The target is an SCP-2 sterol transfer family protein from Collinsella, or possibly one domain of it: MRELFDARAVLFQSEDEGESLCIECAATREGGLAVLQESDGPLTLWCFEESPHRIETEVAPEDMGALLVHFRADNAGMLPAMLRMRFTGHESGQRIRRMLRGLQVPYRVYENAPVR

The starting binder is a nanobody (VHH): EVQLVESGGGLVQAGGSLRLSCAASGRTGSPSLYGWFRQAPGKERTFVARIRNGDGSTYYADSVKGRFTISRDNAKNTVYLQMNSLKPEDTAIYYCAAATETDEYDFTVYWGQGTQVTVSS

Co-folded model of the target and the binder:
């Protein structure tokens, strides 16, 4: 088995009036998918009482099957570029999670602060 | 989808008080957060106060603690900012903000058009 890809793509990036937001996705070394969203600024602090705030959505390698079929991708490494073509804008993270739910692809979310 | 209309701004002398109102309307479900930001001339917009719809908890910028009080009238879908002991440095355009949760991890934020508060010495 050849070493798995560590491909990346930026889905959205902005910096405006002291508020930054970056959303990117990557294939993991194990053959899964990660989508990282990080924001920093006064709006982030207002919403979460913590800044910076980080959200990471992960699909384990064993759960990638339906996603790869959906995109007609040979491996996870092809996905970041394909996702960048369909998912742009400040809501890219939630839109990807909505797609995963529609495809019945399990995912996990890690967050650097509790959501209340 | 959420519309916010501020009112109650104006000119007031230092040491005085003013109450801002923000009426929320729209077809989307109730926002989970309401609050206020302000922007002084030539400066970046900064947060002032926030109230959480569910439990009513509040969060204030240090510069206004003890002087400003945010509150909400559920029946009128209106958020208030009571501003006491006003100082010239409180002079700014005050913006109402509301946020709706999209999927537990994200918010969509809506802004009002702003109301001017001018504090003269």
């Amino acid at each position: 088995m050849r070493e798995l890809f560590d491909a990346r793509a930026v889905l959205f990036q902005s910096e405006d009036e002291g508020e930054s937001l970056c959303i990117e996705c990557a294939a993991t070394r194990e053959g899964g998918l990660a989508v990282l969203q990080e924001s920093d600024g006064p709006l982030t602090l207002w919403c979460f009482e913590e800044s910076p705030h980080r959200i990471e959505t992960e699909v384990a390698p064993e759960d990638m099957g339906a996603l790869l079929v959906h995109f007609r991708a040979d491996n996870a490494g092809m996905l970041p570029a394909m996702l960048r073509m369909r998912f742009t804008g400040h809501e890219s993270g939630q839109r990807i999670r909505r797609m995963l739910r529609g495809l019945q692809v399990p995912y996990r979310v890690y967050e650097n602060a509790p959501v209340r | 989808e959420v519309q916010l209309v501020e009112s109650g701004g104006g000119l007031v002398q230092a040491g005085g008080s003013l109450r801002l109102s923000c009426a929320a309307s729209g077809r989307t479900g109730s926002p989970s957060l309401y609050g206020w930001f302000r922007q002084a001339p030539g400066k970046e917009r900064t947060f002032v106060a926030r109230i959480r719809n569910g439990d009513g908890s509040t969060y204030y910028a240090d510069s206004v603690k003890g002087r400003f009080t945010i509150s909400r009238d559920n029946a009128k879908n209106t958020v208030y900012l009571q501003m006491n002991s006003l100082k010239p440095e409180d002079t700014a355009i005050y913006y109402c903000a509301a946020a709706t949760e999209t999927d537990e991890y994200d918010f969509t934020v809506y802004w009002g058009q702003g109301t001017q508060v001018t504090v003269s010495s």

Residues are numbered sequentially along each chain, not by an antibody scheme. The site includes a largely hydrophobic helical stretch of the target (P42, L43, L45, W46, C47, F48), followed by the acidic E49. A second helix contributes Q94 and R97, strands supply Q37, I55, V109 and E111, and loops add E17, H90 and E91.

All structures and outcomes here come from computational prediction, with nothing measured in a laboratory. Each mutant is made from, and compared with, the best design so far, called the working design.

## Mutant 1

Binder L33 rests against target W46 and C47, while binder D106 forms a hydrogen bond with target Q37 and a salt bridge with R97. What do L33→N and D106→R do?

Predicted affinity is far lower, and no reliable binding pose emerges. Arginine may be repelled by target R97, and asparagine may weaken a hydrophobic contact, but their effects cannot be separated.

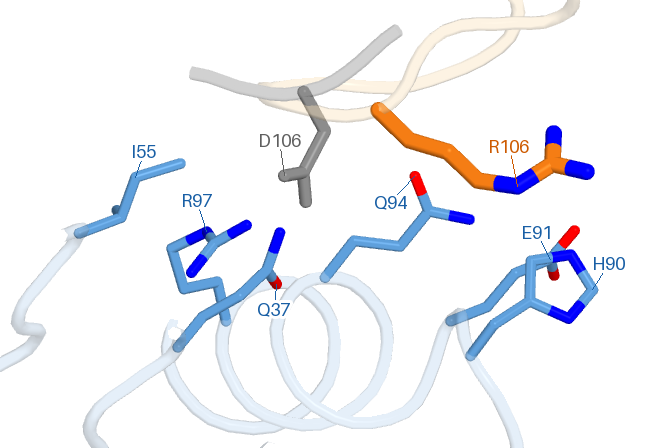
Binder D106→R near target Q37, Q94 and R97, with the old side chain gray, the new one orange and target residues blue. In every panel, a dashed line is a polar contact in that particular model; only those that persist from model to model count as bonds in the text.

## Mutant 2

Binder R50 lies against target W46, hydrogen-bonds to its backbone and pairs with E49; binder D106 engages target Q37 and R97. How do R50→N and D106→Q fare?

The mutant is a poorer predicted binder. N50 keeps only the packing against target W46, and Q106 lies against target E91 and Q94. Losing the salt bridges and hydrogen bonds at both positions is a plausible cause.

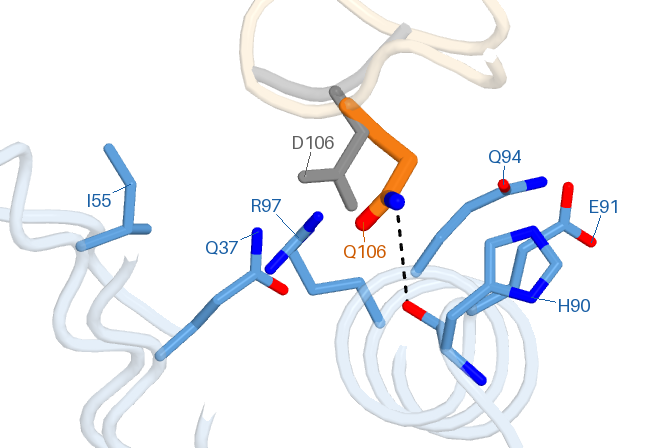
Binder D106→Q with target Q37, E91, Q94 and R97.

## Mutant 3

Binder A97 sits against target W46, which binder G35 only grazes. What happens with G35→F and A97→W?

Binding is predicted to be much weaker, and the nanobody cannot be placed with confidence. The two small residues probably leave room for the target's tryptophan, room that added rings would take up.

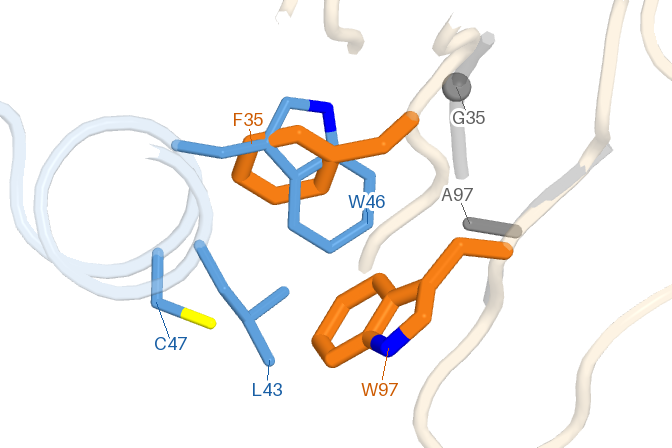
Binder G35→F and A97→W, laid onto the working design's pose beside target L43, W46 and C47.

## Mutant 4

Binder R50 engages target W46 and E49, and binder F107 covers target C47 and F48. Where do R50→S and F107→M take predicted affinity?

It is lower, and the modelled pose is uncertain. Serine cannot reproduce arginine's salt bridge, and flexible methionine may fit the hydrophobic patch less well than a flat ring.

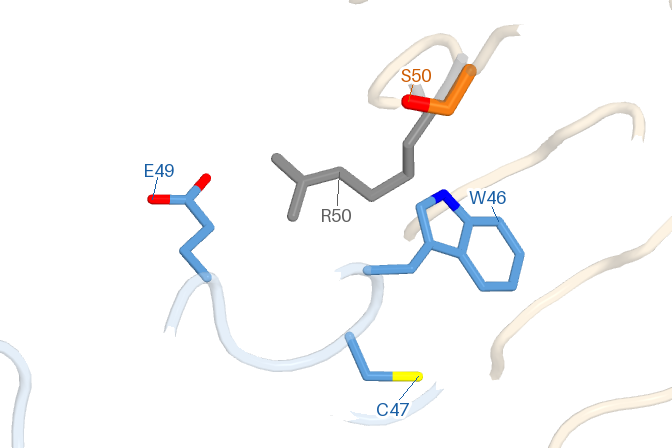
Binder R50→S with target W46, C47 and E49.

## Mutant 5

In the binder's CDR3 loop, T102 hydrogen-bonds to target Q94, and D106 engages target Q37 and R97. What follows from T102→V and D106→Y?

This mutant is predicted to bind more tightly and becomes the working design. V102 still touches target Q94, without the hydrogen bond. Y106 hydrogen-bonds to target H90 and lies across H90, E91 and Q94. That broad ring contact may outweigh the lost polar interactions, although valine could share the credit.

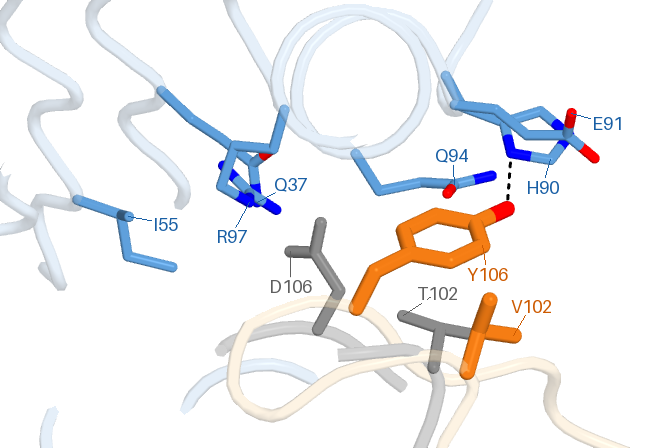
Binder T102→V and D106→Y among target H90, E91, Q94 and R97.

## Mutant 6

Binder Y34 has only marginal contact with target W46, while binder Y105 spans target I55, R97, V109 and E111. How do Y34→F and Y105→Q compare?

They give a poorer predicted binder. F34 remains marginal, and Q105 reaches only target I55 and V109. The smaller footprint at 105 is the likelier explanation.

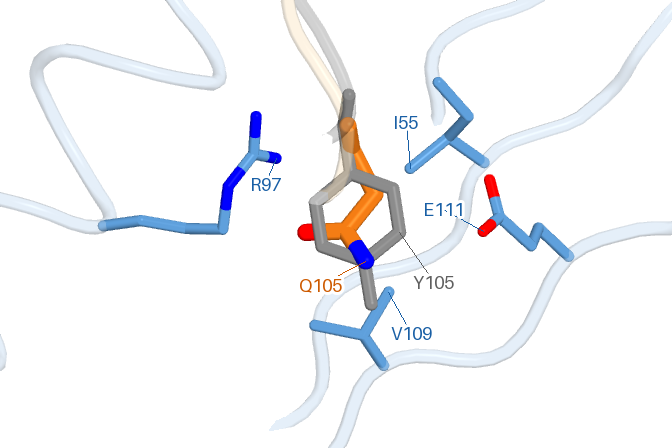
Binder Y105→Q with target I55, R97, V109 and E111.

## Mutant 7

Binder G35 skims target W46, and binder D103 forms a salt bridge with target R97. What is the effect of G35→V and D103→A?

The mutant is predicted to bind far more weakly, with no dependable pose. Alanine removes the charge that pairs with R97, and branched valine may crowd W46; either could be responsible.

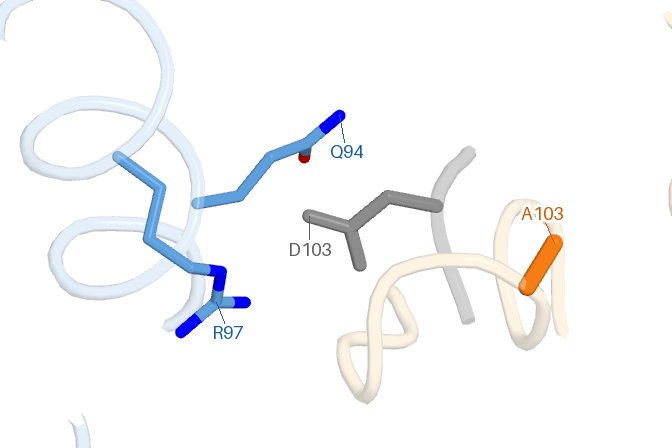
Binder D103→A near target Q94 and R97.

## Mutant 8

Binder E104 just brushes target F48, and binder Y106 contacts target H90, E91 and Q94. What comes of E104→P and Y106→D?

Predicted affinity is much lower, and the complex is too uncertain to read contacts from. Losing the tyrosine may contribute, but the starting design also has D106, so the size of the drop may reflect the combination.

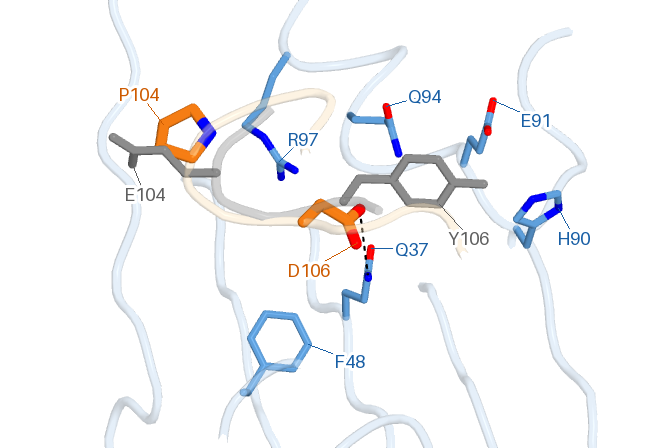
Binder E104→P and Y106→D with target F48, H90, E91, Q94 and R97.

## Mutant 9

Binder G29 makes no lasting target contact, and binder V109 leans on target L43. Do G29→F and V109→P make a difference?

Predicted affinity is essentially unchanged, so neither is kept. F29 finds no stable partner, while P109 meets target W46. Hydrogen bonds to the target are lost at binder A49 and R50 but gained at Y34 and Y59, and these shifts may cancel.

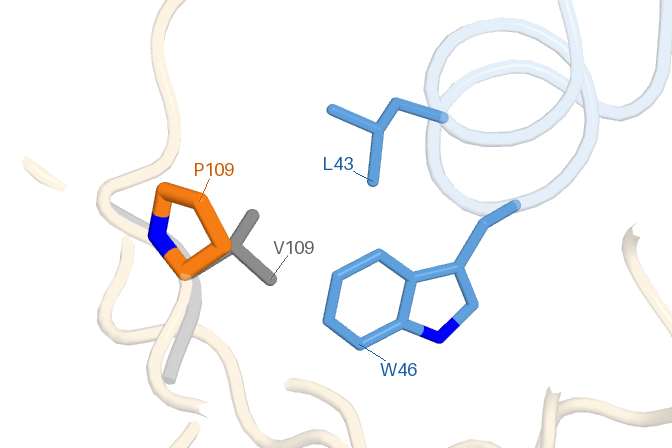
Binder V109→P beside target L43 and W46.

## Mutant 10

Binder A97 touches target W46, and binder Y105 covers target I55, R97, V109 and E111. How does the design respond to A97→M and Y105→N?

It is a far poorer predicted binder, without a trustworthy pose. Methionine may crowd W46, as suspected for tryptophan in mutant 3, while asparagine offers much less surface than tyrosine.

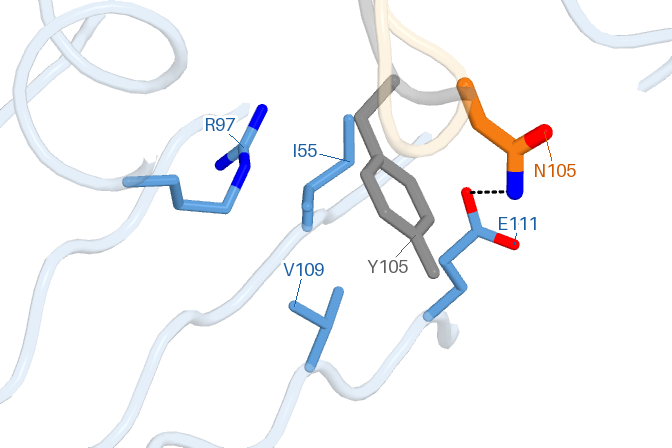
Binder Y105→N with target I55, R97, V109 and E111.

## Mutant 11

With binder G35 at the edge of target W46 and binder D103 paired with target R97, what do G35→R and D103→T bring?

Predicted binding is much weaker, and the nanobody's placement is unresolved. Threonine is polar but cannot form a salt bridge, and arginine is bulky. As in mutant 7, lost charge and crowding are both plausible.

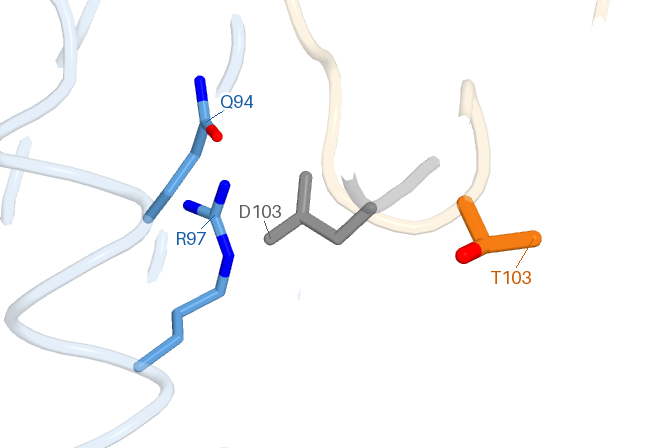
Binder D103→T near target Q94 and R97.

## Mutant 12

Binder Y105 lies on target I55, R97, V109 and E111, while binder T108 has no consistent target partner. What results from Y105→W and T108→E?

Predicted affinity is higher, and both substitutions join the working design. W105 touches the same target residues, and E108 makes no stable contact. The larger ring probably covers the hydrophobic side chains, and the carbon stems of the charged ones, more fully. An indirect contribution from E108 remains possible.

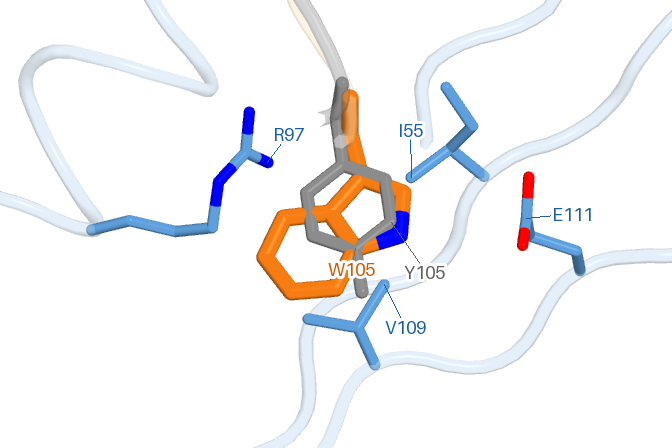
Binder Y105→W with target I55, R97, V109 and E111.

## Mutant 13

Binder Y59 rests on target L45 and E49, and binder F107 on target C47 and F48. What happens after Y59→S and F107→N?

The mutant is a much poorer predicted binder, and no convincing complex is modelled. Replacing both rings with small polar groups likely strips packing from the target helix around W46.

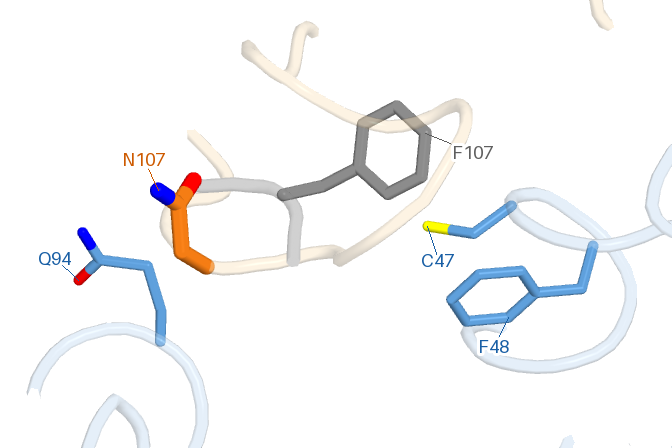
Binder F107→N, laid onto the working design's pose near target C47, F48 and Q94.

## Mutant 14

Binder W105 spans target I55, R97, V109 and E111, and binder Y106 meets target H90, E91 and Q94. How do W105→Y and Y106→D, both starting residues, fare here?

The mutant is predicted to bind more weakly. Y105 misses target E111, while D106 regains its bonds to target Q37 and R97. The restored salt bridge apparently does not make up for the reduced aromatic surface.

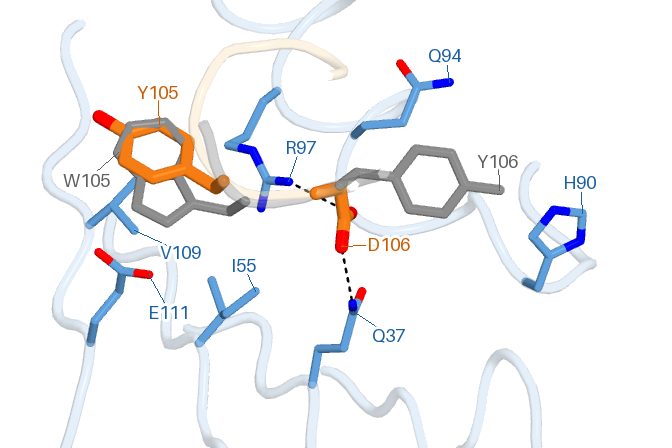
Binder W105→Y and Y106→D with target Q37, I55, H90, R97 and E111.

## Mutant 15

Binder A99 adjoins target W46, and binder W105 covers target I55, R97, V109 and E111. What do A99→L and W105→V do?

Predicted affinity is far lower. L99 touches target C47 as well as W46, but V105 no longer reaches target R97, and binder F37, F47 and A49 each lose a contact with the W46 helix. Leucine may nudge that helix away, and valine may be too small to replace tryptophan.

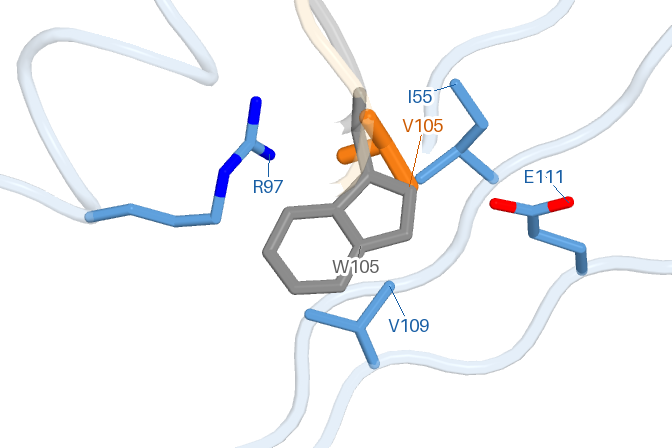
Binder W105→V with target I55, R97, V109 and E111.

## Mutant 16

Binder Y59 contacts target L45 and E49; binder Y106 hydrogen-bonds to target H90 and touches E91 and Q94. What is the outcome of Y59→T and Y106→L?

The result is a poorer predicted binder. T59 has no lasting target contact, and L106 keeps target E91 and Q94 but loses H90. Both replacements seem to lack tyrosine's reach.

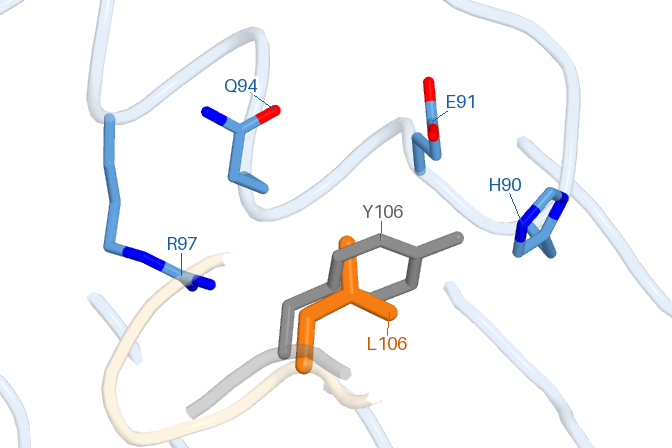
Binder Y106→L with target H90, E91, Q94 and R97.

## Mutant 17

Binder Y34 and G35 both make only glancing contact with target W46. How do Y34→F and G35→K affect the design?

It is predicted to bind far more weakly, and its pose is unreliable. Position 34 loses only a hydroxyl, so lysine is the stronger suspect. Four different replacements for G35 accompany large drops, suggesting a lack of space, though none is tested alone.

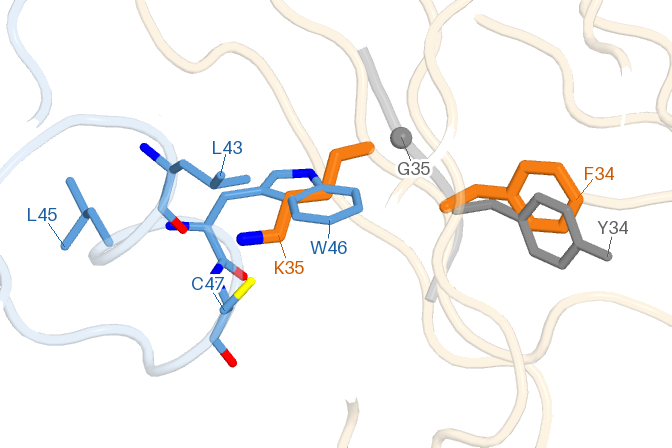
Binder Y34→F and G35→K, laid onto the working design's pose by target L43, L45, W46 and C47.

## Mutant 18

Binder L33 sits against target W46, and binder Y59 against target L45 and E49. What follows from L33→A and Y59→F?

Predicted affinity is lower. A33 scarcely reaches target W46, whereas F59 keeps both partners. This points toward the shortened side chain at 33, without ruling out the missing hydroxyl at 59.

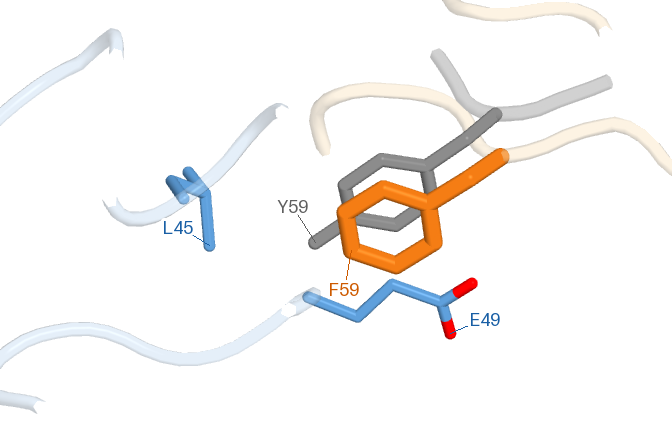
Binder Y59→F beside target L45 and E49.

## Mutant 19

Binder G56 has no stable target contact, and binder E104 only grazes target F48. What comes of G56→S and E104→P?

The mutant is a better predicted binder, and both substitutions are kept. S56 and P104 are as peripheral as their predecessors, so contacts do not explain the gain. Proline might stiffen CDR3 usefully, but mutant 8, which pairs it with D106, suggests that any benefit depends on context.

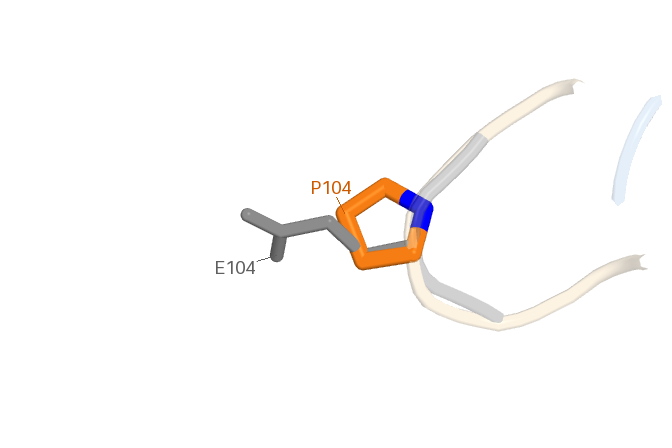
Binder E104→P, with no target residue close enough to be drawn.

## The resulting design

Mutant 19 is the best design overall and is predicted to bind far more tightly than the start, with a confidently modelled interface. It carries G56→S, T102→V, E104→P, Y105→W, D106→Y and T108→E.

Its sequence is: EVQLVESGGGLVQAGGSLRLSCAASGRTGSPSLYGWFRQAPGKERTFVARIRNGDSSTYYADSVKGRFTISRDNAKNTVYLQMNSLKPEDTAIYYCAAATEVDPWYFEVYWGQGTQVTVSS

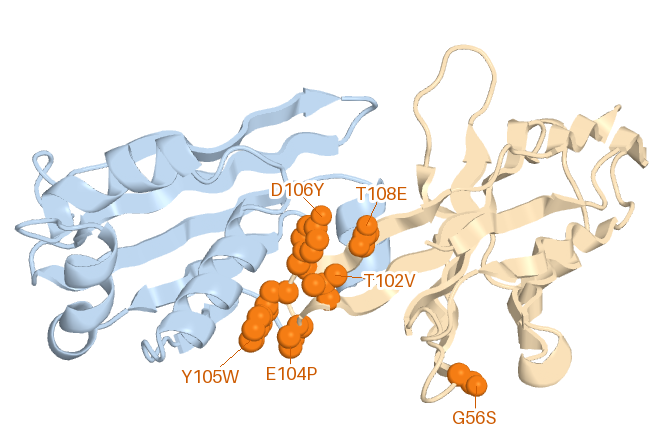
The whole final complex, with the target pale blue, the binder pale orange and side chains that differ from the start as orange spheres.

## What this target wants

The predictions favor a roomy hydrophobic cradle for target W46, lined by binder L33, F37 and F47, with G35, A97 and A99 kept small. Rings at binder 59 and 107 cover more of that helix. Complementary charges also appear valuable: binder R50 opposite target E49, and binder D103 opposite target R97.

In CDR3, the predictions favor large aromatics: tryptophan at 105 over target I55, R97, V109 and E111, and tyrosine at 106 reaching target H90. Binder S56, V102, P104 and E108 are compatible with this interface, but because all substitutions come in pairs, individual roles remain inferences.

The predictions argue against adding bulk at binder 35, 97 or 99, neutralizing R50 or D103, shortening L33, or using non-aromatic side chains at 59, 105, 106 and 107.